Designing a minibinder against a Rouxiella aceris monooxygenase

The chemical problem at this site is that greasy side chains, charges of both signs and exposed backbone lie side by side, and a binder has to deal with all of them at once. The target is an antibiotic biosynthesis monooxygenase from Rouxiella aceris, and the binder has 80 residues. All structures here are predicted, and the binding outcomes are computed from them rather than measured.

Target sequence: MEVRIVAPLTVKPEFVEEVTQTLLTIVAASREELGCLQYDLHREIGSSNSFIFYERWRSEEAVAQHEDTEHFKHFVSQLEGKLEKIEIKKMKVLA

Starting binder: SKYERQIRVLEEAEEKLRRRKFRSIGSAELQIVINKVARRRLERALRRGERGARRPVRRARRILRRLRRRLRRLRREERQ

The two are predicted to dock like this:
């Protein structure tokens, strides 16, 4: 069953330029995974430091494999100390 | 150990909790993300019958409860 993810992040203002590069890097790497159907990065309209990932994965196993990748682990390590907020919402399509 | 990476994640979270190293809401939330990943991997191992994952799963669940309590405290402090 397909899994969809919405992941908002708010970045500390002093790290926005640096973190933007980190976010773009995981987008490119994640799109190469066989289980990745969609992986989009957005900046919230009206904000300079609020970003939102929208992701579609083939299955829960595909999400688990994504979480085991070196690019995921690197991404998490690069965010240490640089965030005001982060949340990951896993979702199933209802309609 | 087969679960060495996951155990290191748990140990890091325990150290941060003991030493009160969470300086912001985002730091605690990120640690929760990391620990949820580790717990889910350990739970999958347990479902596959790997009994060695039993204690690490209990530890991971306990640490997540502590992280969530710390996050609630940080959120209360920010509102004041």
């Amino acid at each position: 069953m397909e899994v969809r993810i919405v992941a908002p992040l708010t970045v500390k203002p002093e790290f926005v330029e640096e973190v933007t590069q980190t976010l773009l890097t995981i987008v490119a790497a994640s799109r190469e995974e066989l289980g990745c159907l969609q992986y989009d990065l957005h900046r919230e309209i009206g904000s300079s430091n609020s970003f939102i990932f929208y992701e579609r994965w083939r299955s829960e196993e595909a999400v688990a494999q994504h979480e085991d990748t070196e690019h995921f682990k690197h991404f998490v390590s690069q965010l240490e100390g640089k965030l005001e907020k982060i949340e990951i919402k896993k979702m199933k399509v209802l309609a | 150990s087969k679960y060495e990476r996951q155990i290191r994640v748990l140990e890091e979270a325990e150290e941060k909790l003991r030493r009160r190293k969470f300086r912001s809401i985002g730091s605690a939330e990120l640690q929760i993300v990391i620990n949820k990943v580790a717990r889910r991997r350990l739970e999958r191992a347990l479902r596959r019958g790997e009994r060695g994952a039993r204690r690490p799963v209990r530890r991971a669940r306990r640490i997540l409860r502590r992280l969530r309590r710390r996050l609630r405290r940080l959120r209360r402090e920010e509102r004041q």

The binder's second helix lies against a target helix and strand. Every replacement is in the binder, and each variant is compared with the parent sequence, meaning the best design up to that point.

1. K16R and R44F change a first-helix lysine that forms a salt bridge with target E80 and a second-helix arginine that grazes target A64. The predicted result is a large loss in binding. R16 keeps the bridge, binder R5 gains one with target D68, and F44 finds no lasting partner. An exposed aromatic ring may be a liability, but the contacts do not explain so large a drop.

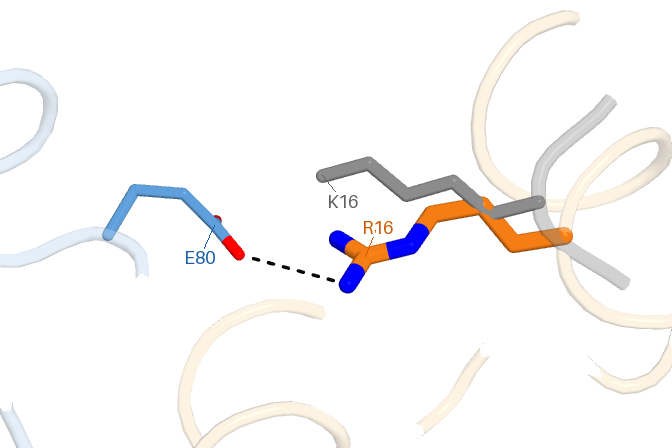
K16R beside target E80, with the old side chain gray, the new one orange and target residues blue, as in all the close-ups. Each close-up shows one of several predicted models, with close polar atoms joined by dashes; the discussion ignores those that don't recur across predictions.

2. G26M and R41K both sit in the second helix. G26 makes a backbone hydrogen bond with target E84, while R41 bridges to target D68 near the like charge of target K73. The pair appears to impair predicted binding severely, and the binder has no reliable placement. Methionine may crowd a close backbone approach that glycine allows.

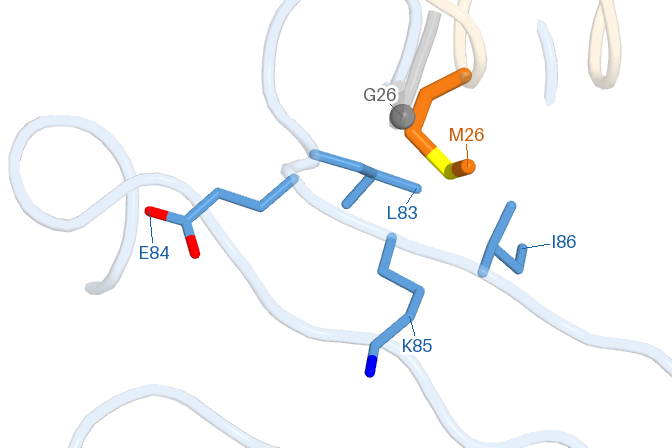
G26M with target L83, E84, K85 and I86.

3. S27F, E29S, V33W and R40Y run along the second helix. S27 brushes target L83, E29 lies against target I86 and hydrogen-bonds to its backbone, V33 rests on target I88, and R40 bridges to target E67. The consequence for complex formation is a large predicted loss, with no dependable binding geometry. Added bulk and lost polar contacts are both plausible causes.

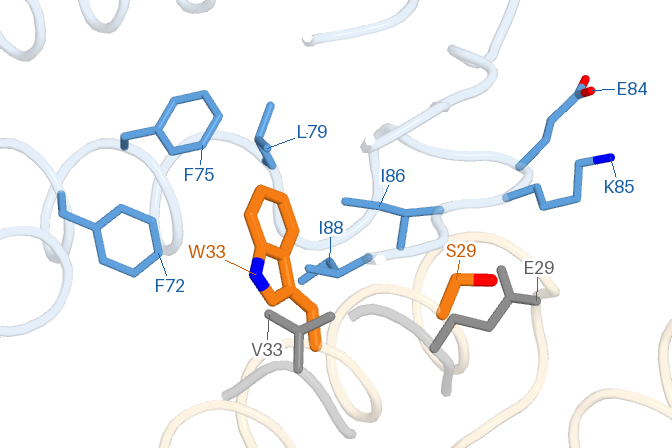
V33W and E29S with target F72, L79, I86 and I88.

4. E29Y and R41T replace the hydrogen-bond partner of target I86 and the salt-bridge partner of target D68. Binding is modelled as far weaker than the parent's, and the binder's position is uncertain. Threonine cannot form a salt bridge, and tyrosine may fit poorly against the strand.

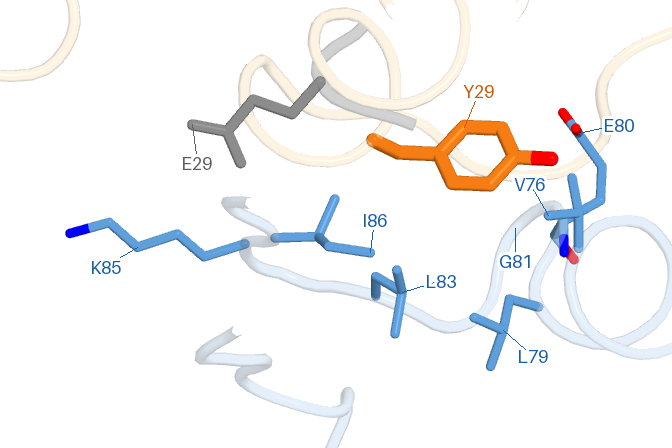
E29Y overlaid on the parent's pose, near target L83, K85 and I86.

5. S27D and R41K alter the serine that brushes target L83 and the arginine paired with target D68. Together they appear to improve predicted binding, and this variant becomes the parent sequence. K41 keeps the bridge and also nestles against D68, while D27 lightly contacts target K12, G81 and L83. Binder S24 gains a hydrogen bond to the L83 backbone, and binder L30 adds contact with target E80 and L83. The helix seems better seated, though neither replacement can take the credit alone. Since R41K also occurs in variant 2, suspicion there falls on G26M.

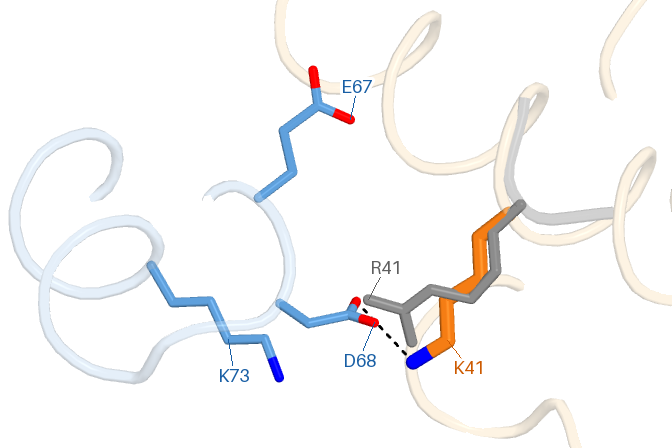
R41K with target E67, D68 and K73.

6. V37H and R40H replace a valine resting on target E67 and F72 and the arginine bridging to E67. Complex formation is predicted to suffer badly. H37 retains E67 but loses F72, and H40 makes no persistent contact. Histidine, being polar and mostly uncharged, is probably a poor substitute for either a greasy side chain or a long cation.

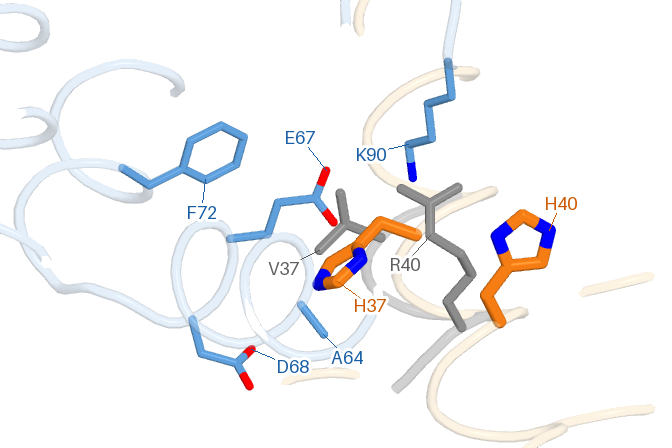
V37H and R40H with target E67, D68, F72 and K90.

7. E29D shortens the side chain bonded to the backbone of target I86, and L30F enlarges a leucine that fits among target L79, E80, L83 and I86. The computed result is a large loss. D29 keeps its contacts, but F30 trades L83 and I86 for target V76. Binder I34 loses V76, and the hydrogen bond from binder S24 disappears. The ring may be shifting the helix, with small contact gains at binder V33 and R44 failing to compensate.

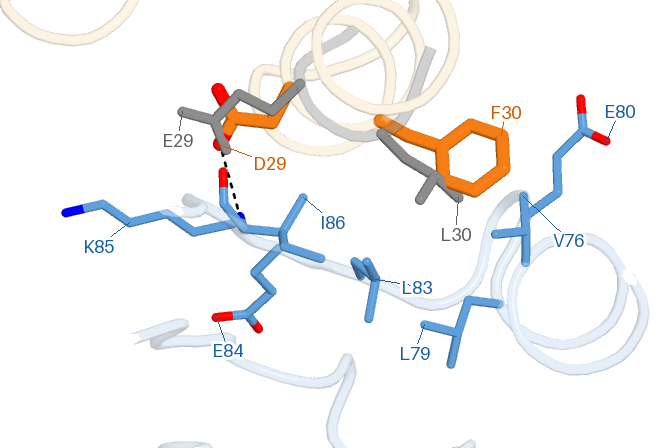
L30F and E29D with target V76, L79, E80, L83 and I86.

8. R20I and Q31W change a loop residue and a helix residue without regular target partners. They come with D27K, near target K12, and E29M, at target I86. The set appears to weaken predicted binding greatly, leaving no trustworthy pose. K27 could repel K12, and methionine lacks glutamate's hydrogen-bonding oxygens.

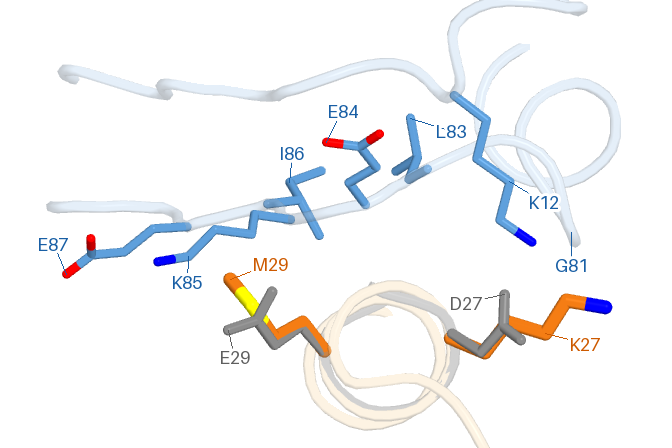
E29M and D27K overlaid on the parent's pose, near target K12, G81 and I86.

9. R5D changes a first-helix arginine lying against target K73. It is combined with D27L near target K12, L30F in the patch around target L79, and V33R over target I88. The consequence is a steep predicted loss, and the complex has no well-defined arrangement. Putting a charge on I88 is one likely cost, and the larger ring at position 30 may be another.

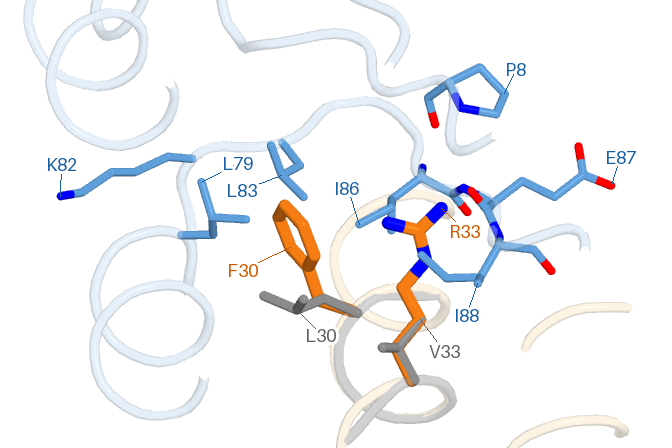
L30F and V33R overlaid on the parent's pose, near target L79, L83, I86 and I88.

10. R5D, E29Q, V33M and K41H change the partners of target K73, I86, I88 and D68, respectively. Predicted binding falls far below the parent's. Q29 keeps the hydrogen bond and adds contact with target K85, and M33 still covers I88. However, D5 only skims K73, H41 only skims D68, and binder V37 loses target F72. The missing D68 salt bridge and looser packing may account for the drop.

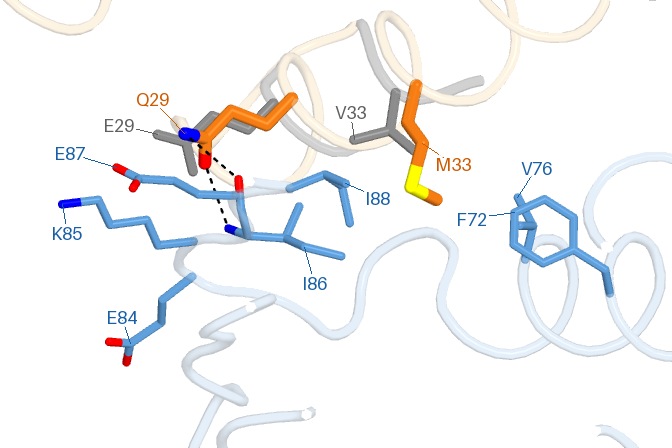
E29Q and V33M with target F72, K85, I86 and I88.

11. G26A, E29D, L30F and I34L are fairly conservative replacements at residues touching target E84, I86, the L79 patch and V76, respectively. They appear to damage predicted binding heavily, and no convincing placement emerges. E29D and L30F already fare poorly together in variant 7, so this says little about G26A or I34L alone.

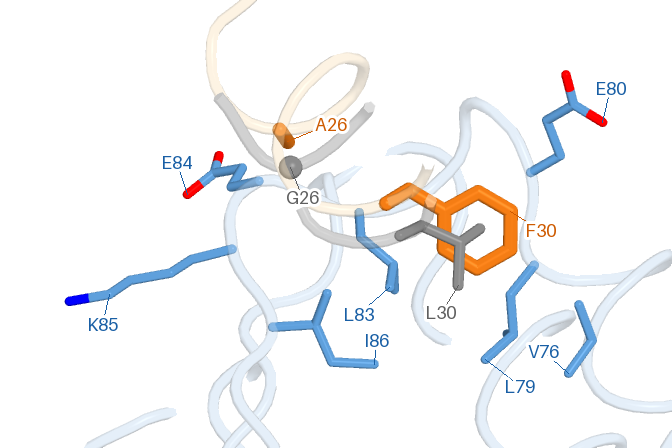
L30F and G26A with target L79, L83, E84 and I86.

12. R5W, E29V, L30W and R44Y replace residues that contact target K73, I86, the L79 patch and A64, respectively. The effect on complex formation is a large computed loss, with the binder's location unresolved. Tryptophan may be too big for leucine's space, and valine has no side-chain group to hydrogen-bond with.

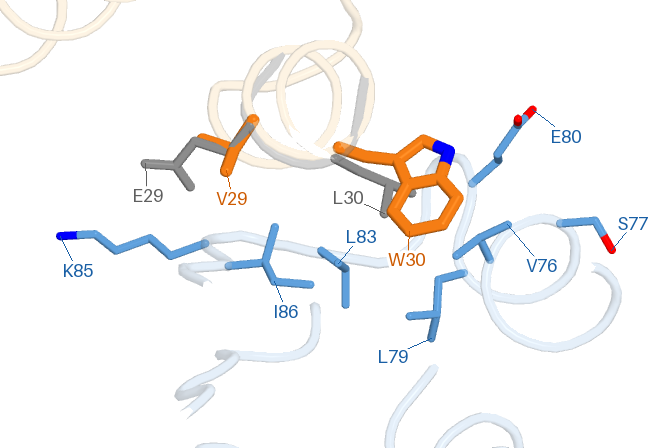
L30W and E29V overlaid on the parent's pose, near target V76, L79, L83 and I86.

13. R5E reverses the charge beside target K73, and E29V replaces the glutamate bonded to the backbone of target I86. The result is much weaker predicted binding. E5 does bridge to K73, but V29 touches I86 without the hydrogen bond. Binder L30 slides from target E80 and I86 toward V76, and binder V33 leaves target I88. The new bridge, along with new contacts at binder S24 and D27, apparently cannot make up for a looser hold on the strand.

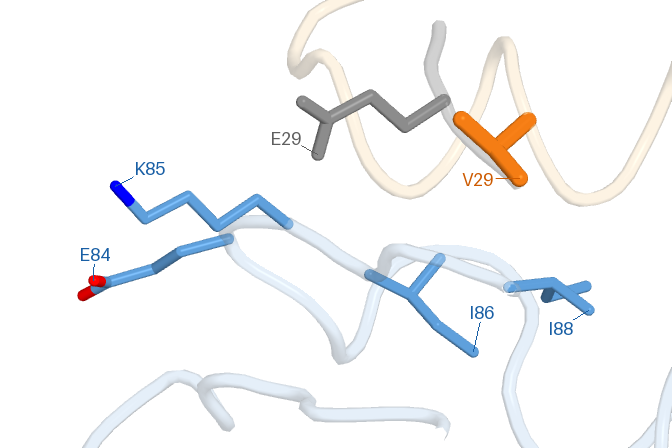
E29V with target E84, K85, I86 and I88.

14. S24E replaces the loop serine bonded to the backbone of target L83, and D27E lengthens the aspartate near target K12 and G81. The pair appears to reduce predicted binding sharply, and the pose is unreliable. Two long acidic side chains may crowd or repel each other here, though there are no contacts to confirm it.

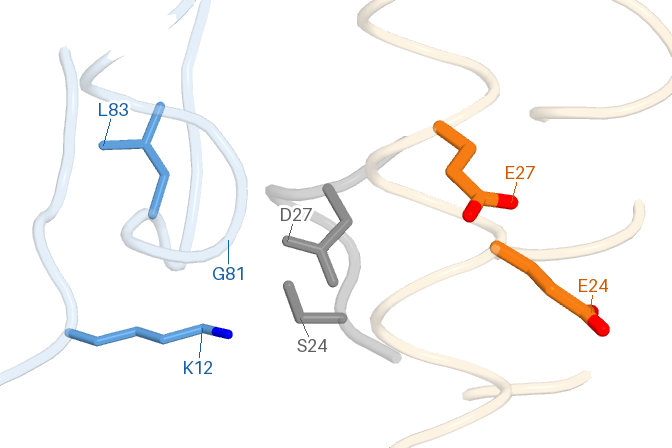
D27E and S24E overlaid on the parent's pose, near target K12, G81 and L83.

15. R5Y and S24E change the residues touching target K73 and the L83 backbone. K21E, in the loop, and Q31F, in the second helix, change residues with no consistent target contact. The consequence for complex formation is a predicted gain, and this variant becomes the parent sequence. Y5 lies against K73 without the like-charge repulsion, E24 bridges to target K12, and F31 covers target E80. E21 makes no lasting contact, and binder E29 loses some packing against target I86. The gain belongs to the set, but it shows that E24 can be accommodated, pointing to D27E or the combination as the trouble in variant 14.

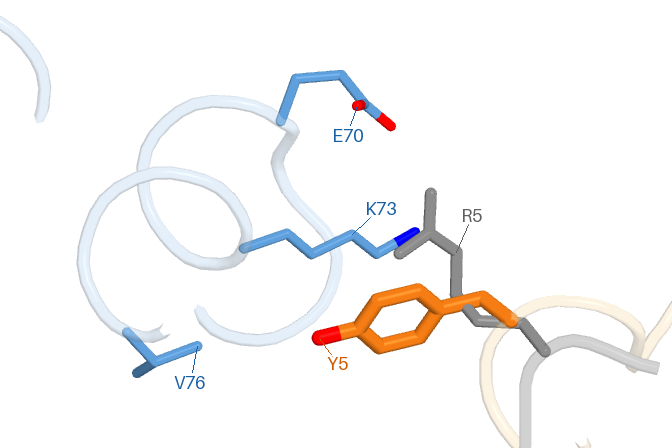
R5Y with target E70, K73 and V76.

16. Y5E and E12Y change first-helix residues, one against target K73 and one near the like charge of target E80. R40Y and R44Y replace the arginines bridging to target E67 and grazing A64. Binding is predicted to be far poorer. E5 bridges to K73 but approaches the negative target D68, and Y12 hardly reaches E80. Y40 contacts target E60, V63 and K90, and Y44 contacts target E60 and E61. Binder V33 and K36 gain strand contacts, yet the E67 bridge and the backbone bond from binder G26 to target E84 are gone. The helix may have shifted, giving up more than it gains.

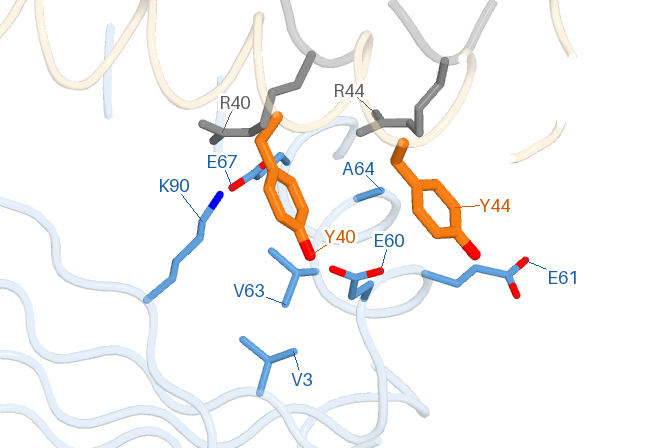
R40Y and R44Y with target E60, E61, V63, E67 and K90.

17. L30I changes the branching of the leucine among target L79, E80, L83 and I86, and F31L removes the ring covering E80. The two appear to impair predicted binding greatly. I30 keeps the same neighbours, while L31 makes only glancing contact with E80. The salt bridge to target K12 passes from binder E24 to D27. Reduced coverage of E80 or a subtly worse fit for isoleucine could contribute, but the contacts hardly explain the size of the loss.

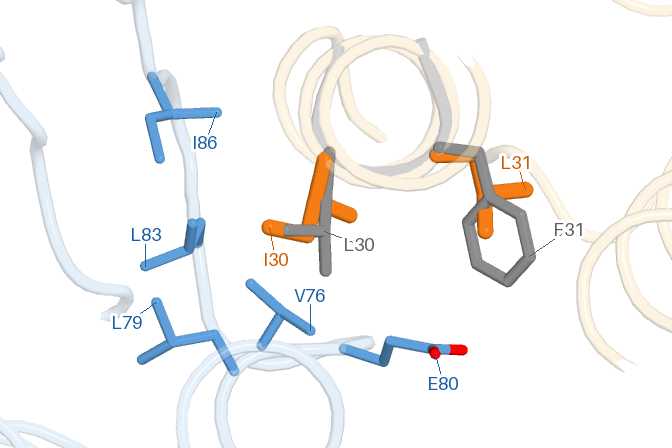
L30I and F31L with target V76, L79, E80, L83 and I86.

The best design overall is variant 15, which carries R5Y, K21E, S24E, S27D, Q31F and R41K. Its interface is modelled with confidence, and it is predicted to bind far better than the starting design.

Final binder: SKYEYQIRVLEEAEEKLRRREFREIGDAELFIVINKVARRKLERALRRGERGARRPVRRARRILRRLRRRLRRLRREERQ

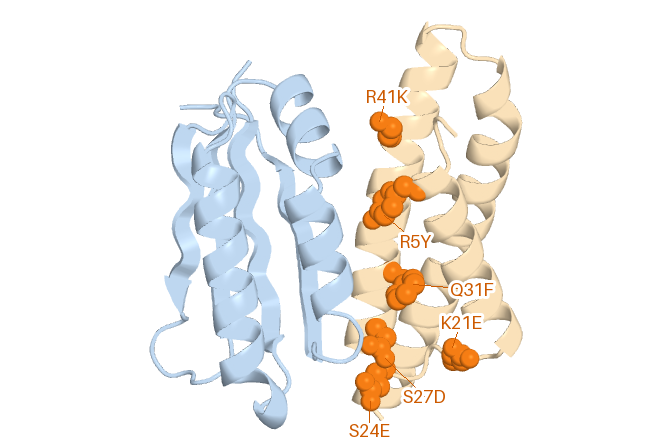
The final complex, with the target pale blue, the binder pale orange and side chains that differ from the start as orange spheres.

For this target, the predictions favor a helix with a compact hydrophobic face: binder L30 among target L79, L83 and I86, V33 on I88, I34 on V76, and V37 on F72. Backbone hydrogen bonds appear to hold it in register, with binder G26 meeting target E84, D27 meeting G81, and E29 meeting I86. Around that core they favor complementary charges, with binder E24 facing target K12, K16 facing E80, R40 facing E67, and K41 facing D68. Aromatic rings fit at the rim, where binder Y5 and F31 lie on target K73 and E80.

The predictions disfavor variants that enlarge binder positions 26, 30 or 33, remove the hydrogen-bonding group at 29, or give up the positive charge at 40 or 41. Every variant changes several residues, so these preferences are inferred from combinations. An added contact seems to be worth little if the helix has to leave its seat to make it.